Q: How does a binder grip a surface where acidic and basic side chains lie close together among exposed aromatic rings? A charge that suits one spot could be repelled at the next. That is the problem posed by this target, a putative leucine-rich repeat domain, L domain-like protein from sunflower, Helianthus annuus.

The target sequence is: MKAFGDLQLPNLISWSTTDCENLESFPDLQLSKLTMLKEMDIRYCPMMDASFPRGLWPPNLCSLKIGGLKKPISEWGYQNFPASLVKLELRGEPDVRNFSQLSHFFPSSLTSLDIYEFHNLESVSRGLQHLTSLQHLTISRCPKVNDLPETLLPSLLSLTILYGCPKLKERCEGRGSHYWPLISHIPKIQIEWRYLFIKYPLIYI

The starting binder, a nanobody, is: QVQLQESGGGLVQAGGSLRLSCAVSGITFSHADMYWYRQAPGKQRELVAIIYIRGSADYADSAKGRFTISRDNTKNTVYLQMDNLKPEDTAVYYCNAEYGFGDYWGQGTQVTVSS

Co-folded model of the target and the binder:
């Protein structure tokens, strides 16, 4: 599919384009017509060479997964995400060394942020300060990251450090680690594994 | 309906090998990141290996050099080749798929390594 040109699917609730190897653009004037769309996954679309300068996202979008596009998100302009957007997952880009380079991209409505495959990212302590609603932070395959956004840690309900984060693991793991005093209050901490207990019902049943 | 069905578990002597398989239906398999986890009695479930949609892989330290994750997108199947097995590898092994906004689990297959 080379283009997302037919928007005659007004009842679509969830859309994933991880098989969109030939998708080159969205017709940005037509995304706003997808009023039922809650979830959108545009990771791994290597031919996607479009910025979204008008930012006409589906008006009720709640969850977005994005990254691996031909035009990197670091080159996008401001995005007018809907206020309903609460979950964001980002696949990394090689030229990003700290999140101040992407601070314009992160909407303040977020409650959940997942980042992965930022191979050159060194710091997440800056660029996220405006995310005062954030409750869930997941970091995966970010080998050079060695800090956390300390001003956000008091409000977290979960912190997940998946595989491929050796520097962050060392600083967070165990009672003697650098970050343990700042994260030990968090109800759910996961390091180097992904539990079905992100599926808490098994714990509380 | 999404289904993940593990197979290939069983009893093996230390130093032996097993190959686990997980057949997946109900999703577009080639667009799922695939995971193997394990859980020993009385222990937390732990990640063993990941194979990403693009074919690269990551391994837990306990698995590096001994286990190999692979996928066959024509058969909608992910594999875990386990070599040089040790008694501490005894666990239930779970297949897990991340696809779009869904997170799907198999029921698990028992691996028992005798000394």
């Amino acid at each position: 599919m080379k283009a997302f040109g037919d928007l005659q699917l007004p009842n679509l609730i969830s859309w994933s384009t991880t098989d969109c190897e030939n998708l080159e653009s969205f017709p940005d004037l037509q995304l706003s017509k997808l009023t039922m769309l809650k979830e959108m996954d545009i990771r791994y679309c290597p031919m996607m060479d479009a910025s979204f300068p008008r930012g006409l996202w589906p008006p009720n979008l709640c969850s977005l997964k994005i990254g691996g596009l031909k035009k990197p998100i670091s080159e996008w302009g401001y995005q007018n995400f809907p206020a309903s957007l609460v979950k964001l997952e980002l696949r990394g880009e090689p030229d990003v060394r700290n999140f101040s380079q992407l601070s314009h991209f992160f909407p303040s409505s977020l409650t959940s942020l997942d980042i992965y495959e930022f191979h050159n990212l060194e710091s997440v302590s800056r660029g996220l300060q405006h995310l005062t609603s954030l409750q869930h932070l997941t970091i995966s395959r970010c080998p050079k990251v060695n800090d956390l956004p300390e001003t956000l840690l008091p409000s977290l309900l979960s912190l997940t450090i998946l595989y491929g984060c050796p520097k962050l693991k060392e600083r967070c793991e165990g009672r003697g680690s650098h970050y343990w005093p700042l994260i030990s209050h968090i109800p759910k901490i996961q390091i180097e594994w992904r539990y079905l207990f992100i599926k808490y019902p098994l714990i509380y049943i | 309906q999404v289904q993940l069905q593990e197979s290939g578990g069983g009893l093996v002597q230390a130093g032996g090998s097993l190959r686990l398989s997980c057949a997946v239906s109900g999703i577009t398999f080639s667009h799922a990141d695939m995971y193997w986890y394990r859980q020993a009695p009385g222990k937390q479930r732990e990640l063993v290996a990941i194979i990403y949609i693009r074919g690269s892989a990551d391994y837990a330290d306990s698995a590096k050099g001994r286990f190999t994750i692979s996928r066959d997108n024509t058969k909608n199947t992910v594999y875990l080749q386990m070599d040089n097995l040790k008694p501490e590898d005894t666990a239930v092994y779970y297949c897990n798929a991340e696809y779009g906004f869904g997170d799907y689990w198999g029921q698990g297959t028992q691996v028992t390594v005798s000394s």

A: It has to match both shape and charge, well enough to make up for the water it displaces. All structures and binding outcomes here are computed, not measured. Residues are numbered sequentially along each chain, without an antibody numbering scheme.

Q: What happens with phenylalanine in place of Asp58, in the binder's CDR2 loop?

A: Computed binding goes down. Asp58 lies against the target's Arg141 and Tyr163 and forms a salt bridge with the arginine. Phenylalanine cannot supply that charge pairing, which may explain the loss, but the variant has no reliable bound model.

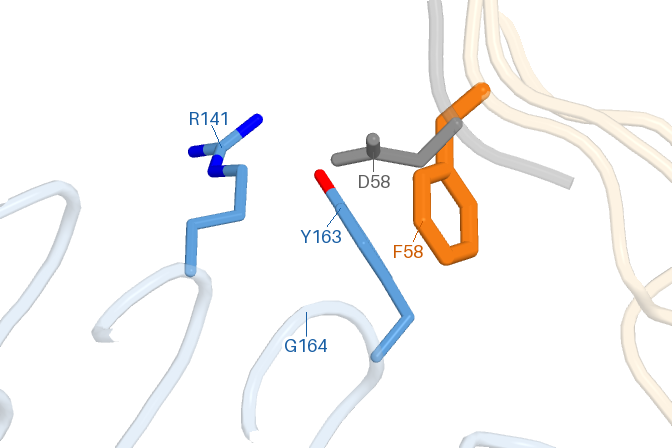
Phenylalanine (orange) in place of the binder's Asp58 (gray), with target residues Arg141, Tyr163 and Gly164 in blue. Each close-up shows one of several predicted models, with close polar atoms joined by dashes; the text follows the consensus of the predictions, so the two can differ.

Q: And threonine in place of Asp58?

A: This design is also predicted to bind more weakly than the start, and its placement is uncertain. A small polar residue fails to substitute just as a large ring does, suggesting that the missing carboxylate matters here.

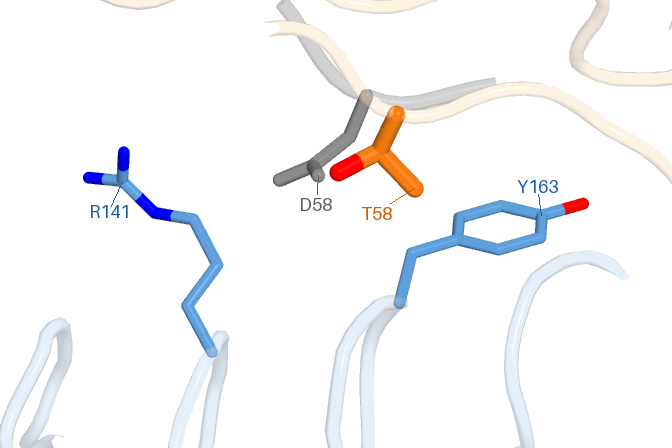
Threonine in place of Asp58, with the target's Arg141 and Tyr163.

Q: What about arginine in place of Tyr52, in the same loop?

A: The swap is predicted to diminish binding. Tyr52 rests on the target's Arg141, and aromatic rings make good partners for arginine's flat, positive end. A second arginine could repel it, though no dependable structure shows this.

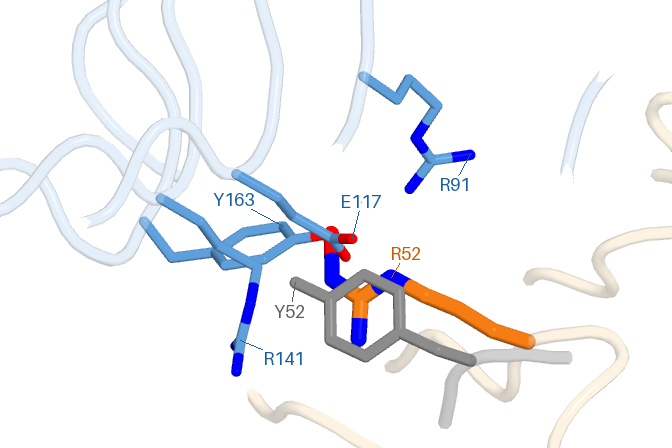
Arginine in place of Tyr52, with the target's Arg91, Glu117, Arg141 and Tyr163.

Q: In CDR3, how does aspartate in place of Phe101 fare?

A: Computed binding drops. Phe101 nestles against the target's Glu39, Met40, Asp41, Ser63 and Lys65, all on strands. The variant cannot be placed with confidence, but aspartate presumably gives up that packing while bringing negative charge toward acidic residues.

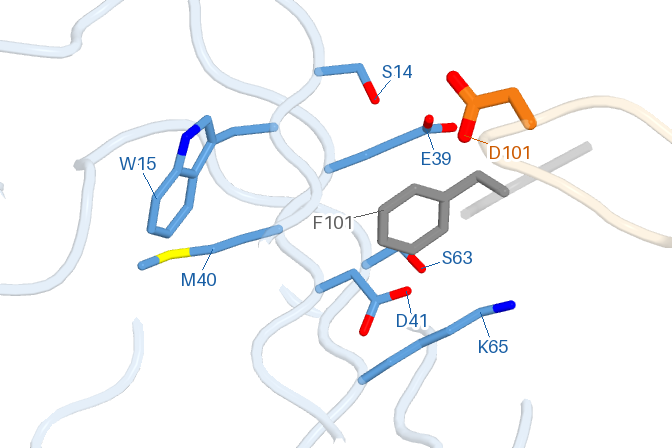
Aspartate in place of Phe101, laid onto the earlier design's pose, with the target's Glu39, Met40, Asp41 and Lys65.

Q: Suppose a design has tyrosine in place of Arg54 and serine in place of Phe101?

A: It is predicted to bind more weakly, with no trustworthy bound arrangement. In the starting design, Arg54 of CDR2 leans on the target's Tyr44. Serine is probably too small to cover the patch under Phe101, but the two swaps' effects cannot be separated.

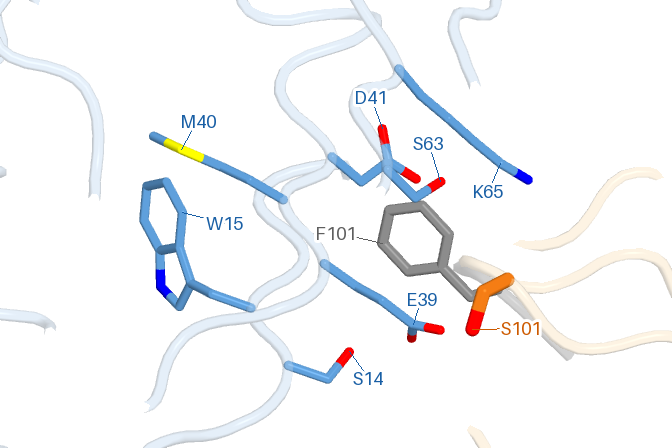
Serine in place of Phe101, laid onto the earlier design's pose, with the target's Glu39, Met40, Asp41 and Lys65.

Q: What of glutamate in place of Asp33, in CDR1, together with glutamate in place of Gly100, in CDR3?

A: Together they lower computed binding, so the start remains the current lead. Asp33 only grazes the target's Arg43 and Tyr44, while the backbone of Gly100 hydrogen-bonds to the target's Lys65. Giving that glycine a side chain might disturb the loop, but the new contacts are uncertain and this design isolates neither swap.

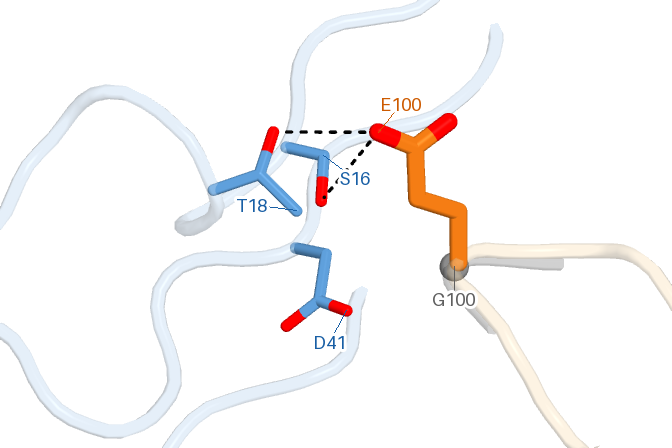
Glutamate in place of Gly100, with the target's Ser16, Thr18 and Asp41.

Q: How about serine in place of Thr28, in CDR1, and valine in place of Ile53, in CDR2?

A: Computed binding goes up, and this design becomes the current lead. Thr28 has no lasting contact, whereas Ser28 sits against the target's Thr18. Val53 keeps isoleucine's contact with the target's Tyr44. Meanwhile the binder's His31 moves from Thr18 to Tyr44, and its Tyr99 gains a hydrogen bond to the target's backbone at Thr17. Each swap trims one carbon, perhaps letting the loops settle differently, but neither can take the credit alone.

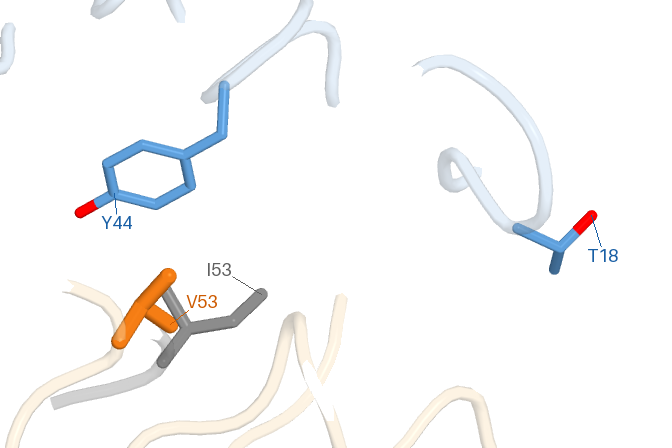
Valine in place of Ile53, with the target's Thr18 and Tyr44.

Q: Building on that, what does phenylalanine in place of Tyr59 do?

A: Predicted binding is essentially unchanged, and the swap is not kept. Either ring at this CDR2 position merely brushes the target's Tyr163, so the hydroxyl appears to contribute little.

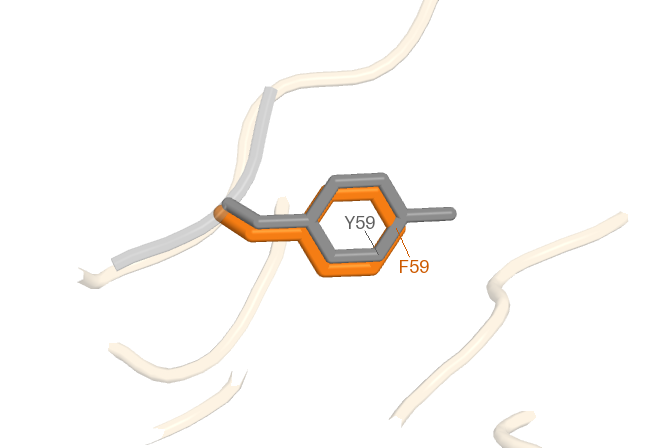
Phenylalanine in place of Tyr59, with no target residue near enough to draw.

Q: And glutamate in place of Asp33, this time alone?

A: This design is predicted to bind more tightly and takes over as the current lead. In this background, either acid forms a salt bridge with the target's Arg91. Elsewhere, the binder's Tyr35 gains packing against the target's Trp193, while its Arg54 loses a salt bridge to the target's Glu117. Glutamate's extra reach may hold Arg91 while allowing a better fit nearby. That casts suspicion on Glu100 in the earlier pair, although the background differs.

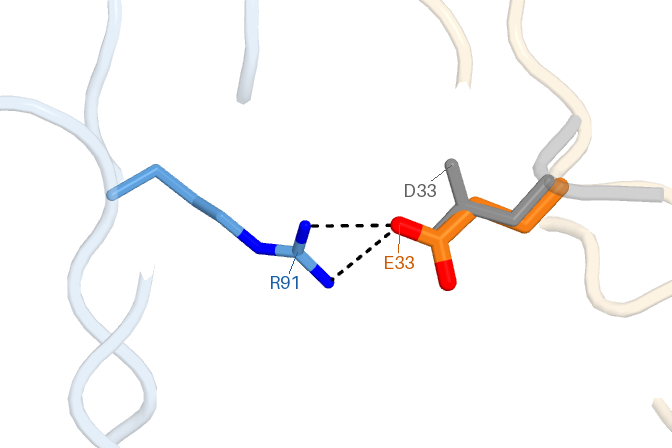
Glutamate in place of Asp33, with the target's Arg91.

Q: What follows from glycine in place of Ser56, in CDR2?

A: The swap is predicted to boost binding and is carried forward. Serine's hydrogen bond to the target's Arg141 gives way to a glancing contact. However, the binder's Arg54 regains its salt bridge with the target's Glu117, and its His31 hydrogen-bonds to the target's backbone at Tyr44. Glycine's flexibility may permit these adjustments, which seem to outweigh both the lost bond and a new approach of the binder's Glu33 to the similarly charged Glu117.

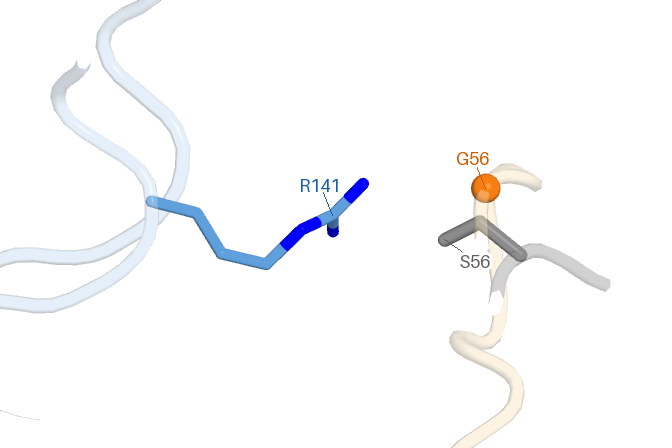
Glycine in place of Ser56, with the target's Arg141.

Q: What if CDR1 has aspartate in place of Glu33 and phenylalanine in place of Tyr35?

A: Against the current lead, computed binding goes down. Asp33 still pairs with the target's Arg91. Tyr35, though, lies against the target's Trp193 and hydrogen-bonds to its Lys199, and Phe35 maintains neither contact. The missing hydroxyl is a plausible cause, but aspartate is already the less favored acid at position 33, so both swaps may contribute.

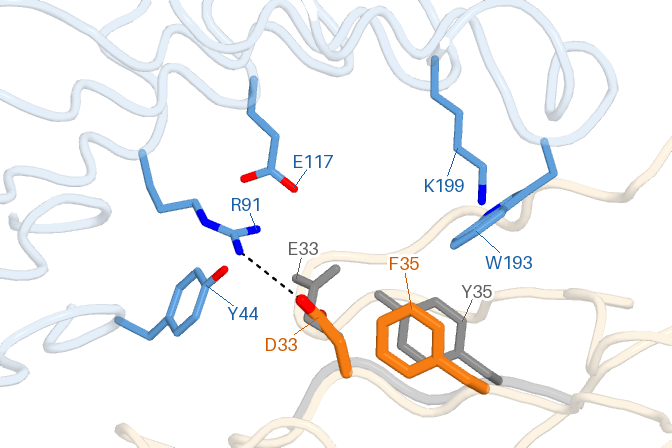
Aspartate in place of Glu33 and phenylalanine in place of Tyr35, with the target's Arg91, Glu117, Trp193 and Lys199.

Q: How does a design do with phenylalanine in place of Tyr52 and tyrosine in place of Asp58?

A: It is predicted to bind far more weakly. Phe52 keeps the contact with the target's Arg141 and adds its Tyr163. Asp58 by now rests only on Tyr163, and Tyr58 also reaches the target's Trp193. Yet the binder's Leu47 loses Tyr163, and its Ile50 loses Trp193. The new rings may displace existing packing, although the contacts do not fully explain so large a drop.

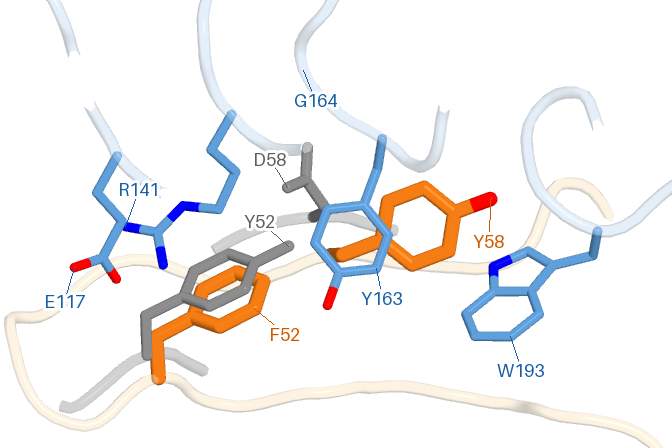
Phenylalanine in place of Tyr52 and tyrosine in place of Asp58, with the target's Arg141, Tyr163 and Trp193.

Q: What about isoleucine in place of Glu33?

A: Computed binding falls steeply, and no convincing complex emerges. Isoleucine would remove any repulsion from the target's Glu117, but it cannot form the salt bridge with the target's Arg91. Both acids can, so that pairing seems worth the cost of a nearby like charge.

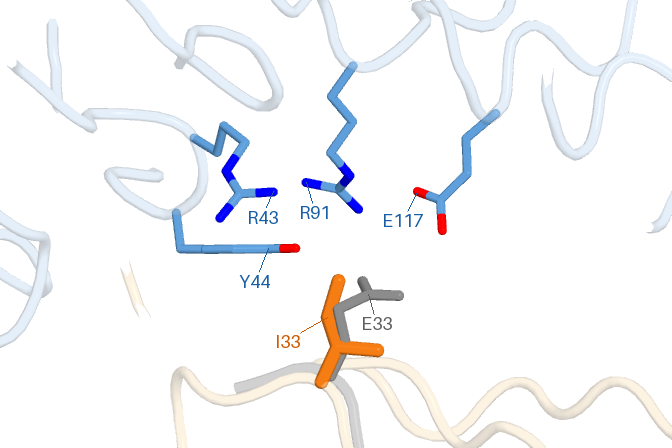
Isoleucine in place of Glu33, with the target's Arg43, Tyr44, Arg91 and Glu117.

Q: And tyrosine in place of Phe101?

A: The swap is predicted to diminish binding greatly. In the current lead, Phe101 fits against the target's Glu39, Met40, Asp41 and Lys65. Tyrosine adds only a hydroxyl, which might lack room or a hydrogen-bonding partner, but the variant's position is too uncertain to tell.

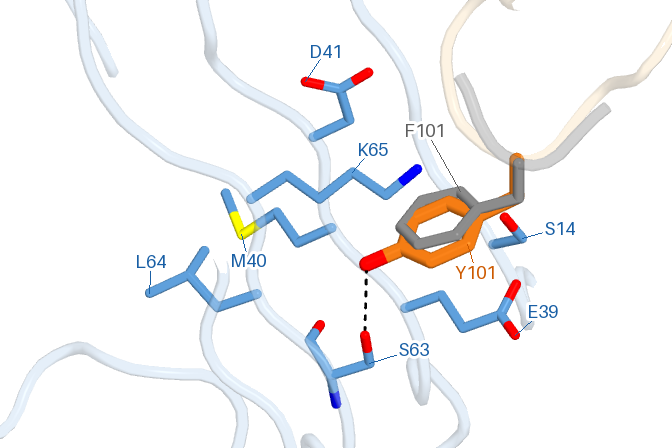
Tyrosine in place of Phe101, with the target's Glu39, Met40, Asp41 and Lys65.

Q: What does proline in place of Phe101 give?

A: Much weaker predicted binding, again without a reliable structure. Proline's small ring probably cannot span the same patch, and it restricts the backbone too. Every replacement so far is consistent with a need for a flat, nonpolar ring of phenylalanine's size.

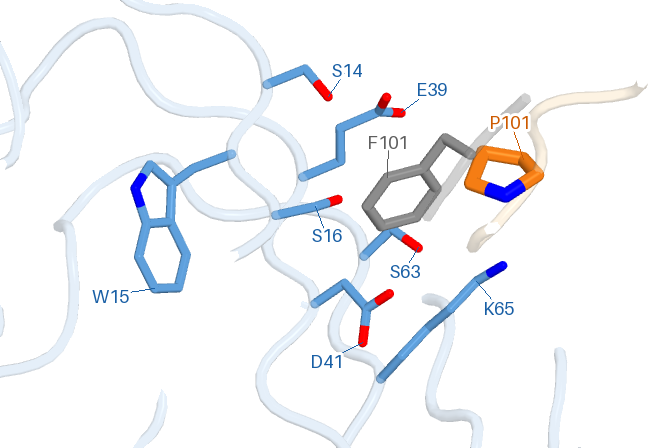
Proline in place of Phe101, laid onto the earlier design's pose, with the target's Glu39, Asp41, Ser63 and Lys65.

Q: Suppose aspartate in place of Glu33 comes with glutamine in place of Glu98, in CDR3?

A: Computed binding goes down sharply. Asp33 retains the bridge to the target's Arg91. Glu98 pairs with the target's Lys199 in the current lead, whereas glutamine, similar in shape but neutral, finds no steady partner. Losing that charge probably matters, though its share cannot be separated from the shortening at position 33.

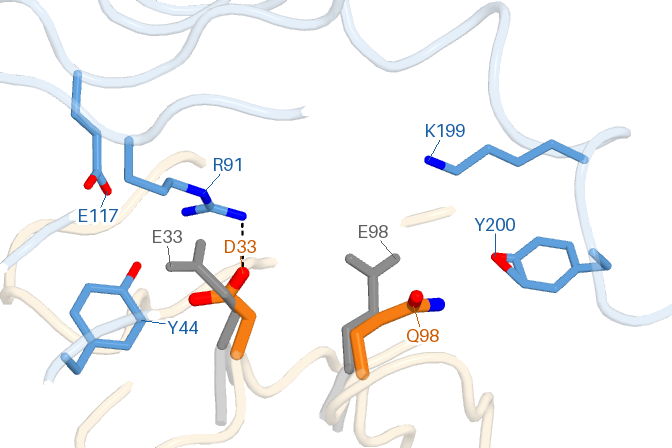
Aspartate in place of Glu33 and glutamine in place of Glu98, with the target's Arg91, Glu117 and Lys199.

Q: How about glycine in place of Tyr52?

A: This design is predicted to bind much more weakly. Without the ring, position 52 loses its hold on the target's Arg141, and the binder shifts. Its Ile50 leaves the target's Trp193, and its Gly55 loses a backbone hydrogen bond to Arg141. Tyr52 thus appears to position its neighbors as well as make its own contact.

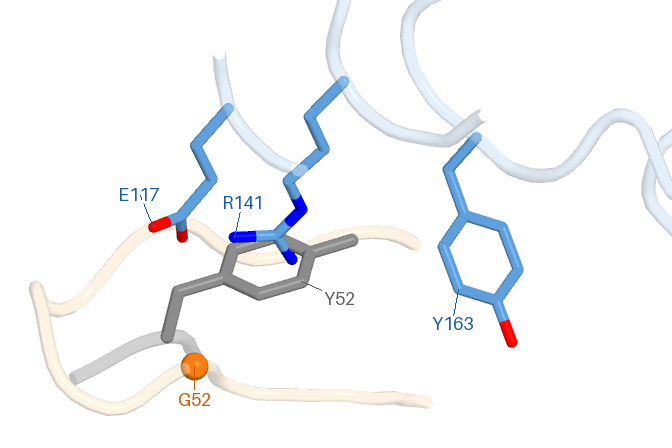
Glycine in place of Tyr52, with the target's Glu117, Arg141 and Tyr163.

Q: And glycine in place of Ser30, in CDR1?

A: Computed binding stays about level, so the current lead stands. Ser30 only skims the target's Glu21, and glycine makes no persistent contact, so there seems to be little to lose.

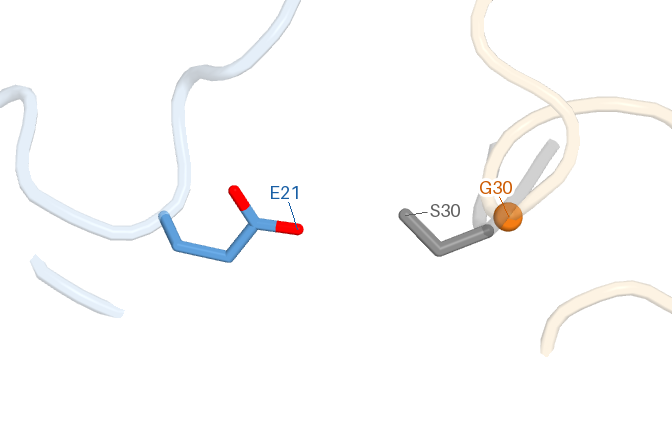
Glycine in place of Ser30, with the target's Glu21.

Q: Which design comes out best overall?

A: The one with serine in place of Thr28, glutamate in place of Asp33, valine in place of Ile53 and glycine in place of Ser56. It is predicted to bind far more tightly than the start, and its interface is modelled with confidence.

Its sequence is: QVQLQESGGGLVQAGGSLRLSCAVSGISFSHAEMYWYRQAPGKQRELVAIIYVRGGADYADSAKGRFTISRDNTKNTVYLQMDNLKPEDTAVYYCNAEYGFGDYWGQGTQVTVSS

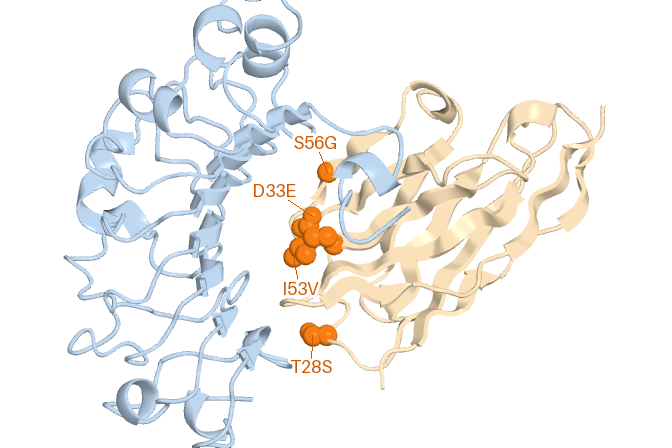
The whole final complex, with the target pale blue, the binder pale orange and the side chains that differ from the start as orange spheres.

Q: So what does this target want from a binder?

A: The predictions favor closely fitted rings and well-placed acids. The key rings are Phe101, on the target's strands around Met40, and Tyr52, against its Arg141. The favored acids are Glu33, preferred to aspartate for the target's Arg91, and Asp58, beside its Tyr163. Paired swaps also suggest keeping Glu98 and Tyr35 as partners for the target's Lys199.

Around these, the predictions favor smaller residues: glycine at binder position 56 and, as a pair, serine at 28 and valine at 53. In the model, the binder's His31, Val53 and Arg54 gather around the target's Tyr44, while its Leu47 and Ile50 cover the target's Tyr163 and Trp193. Binder positions 30 and 59 tolerate the modest swaps tried.

The predictions argue against replacing Phe101, even with tyrosine, removing the ring at 52, or dropping the charge at 33 or 58. Less certainly, they disfavor glutamate at 100 and new rings that gain contacts at the expense of their neighbors' packing.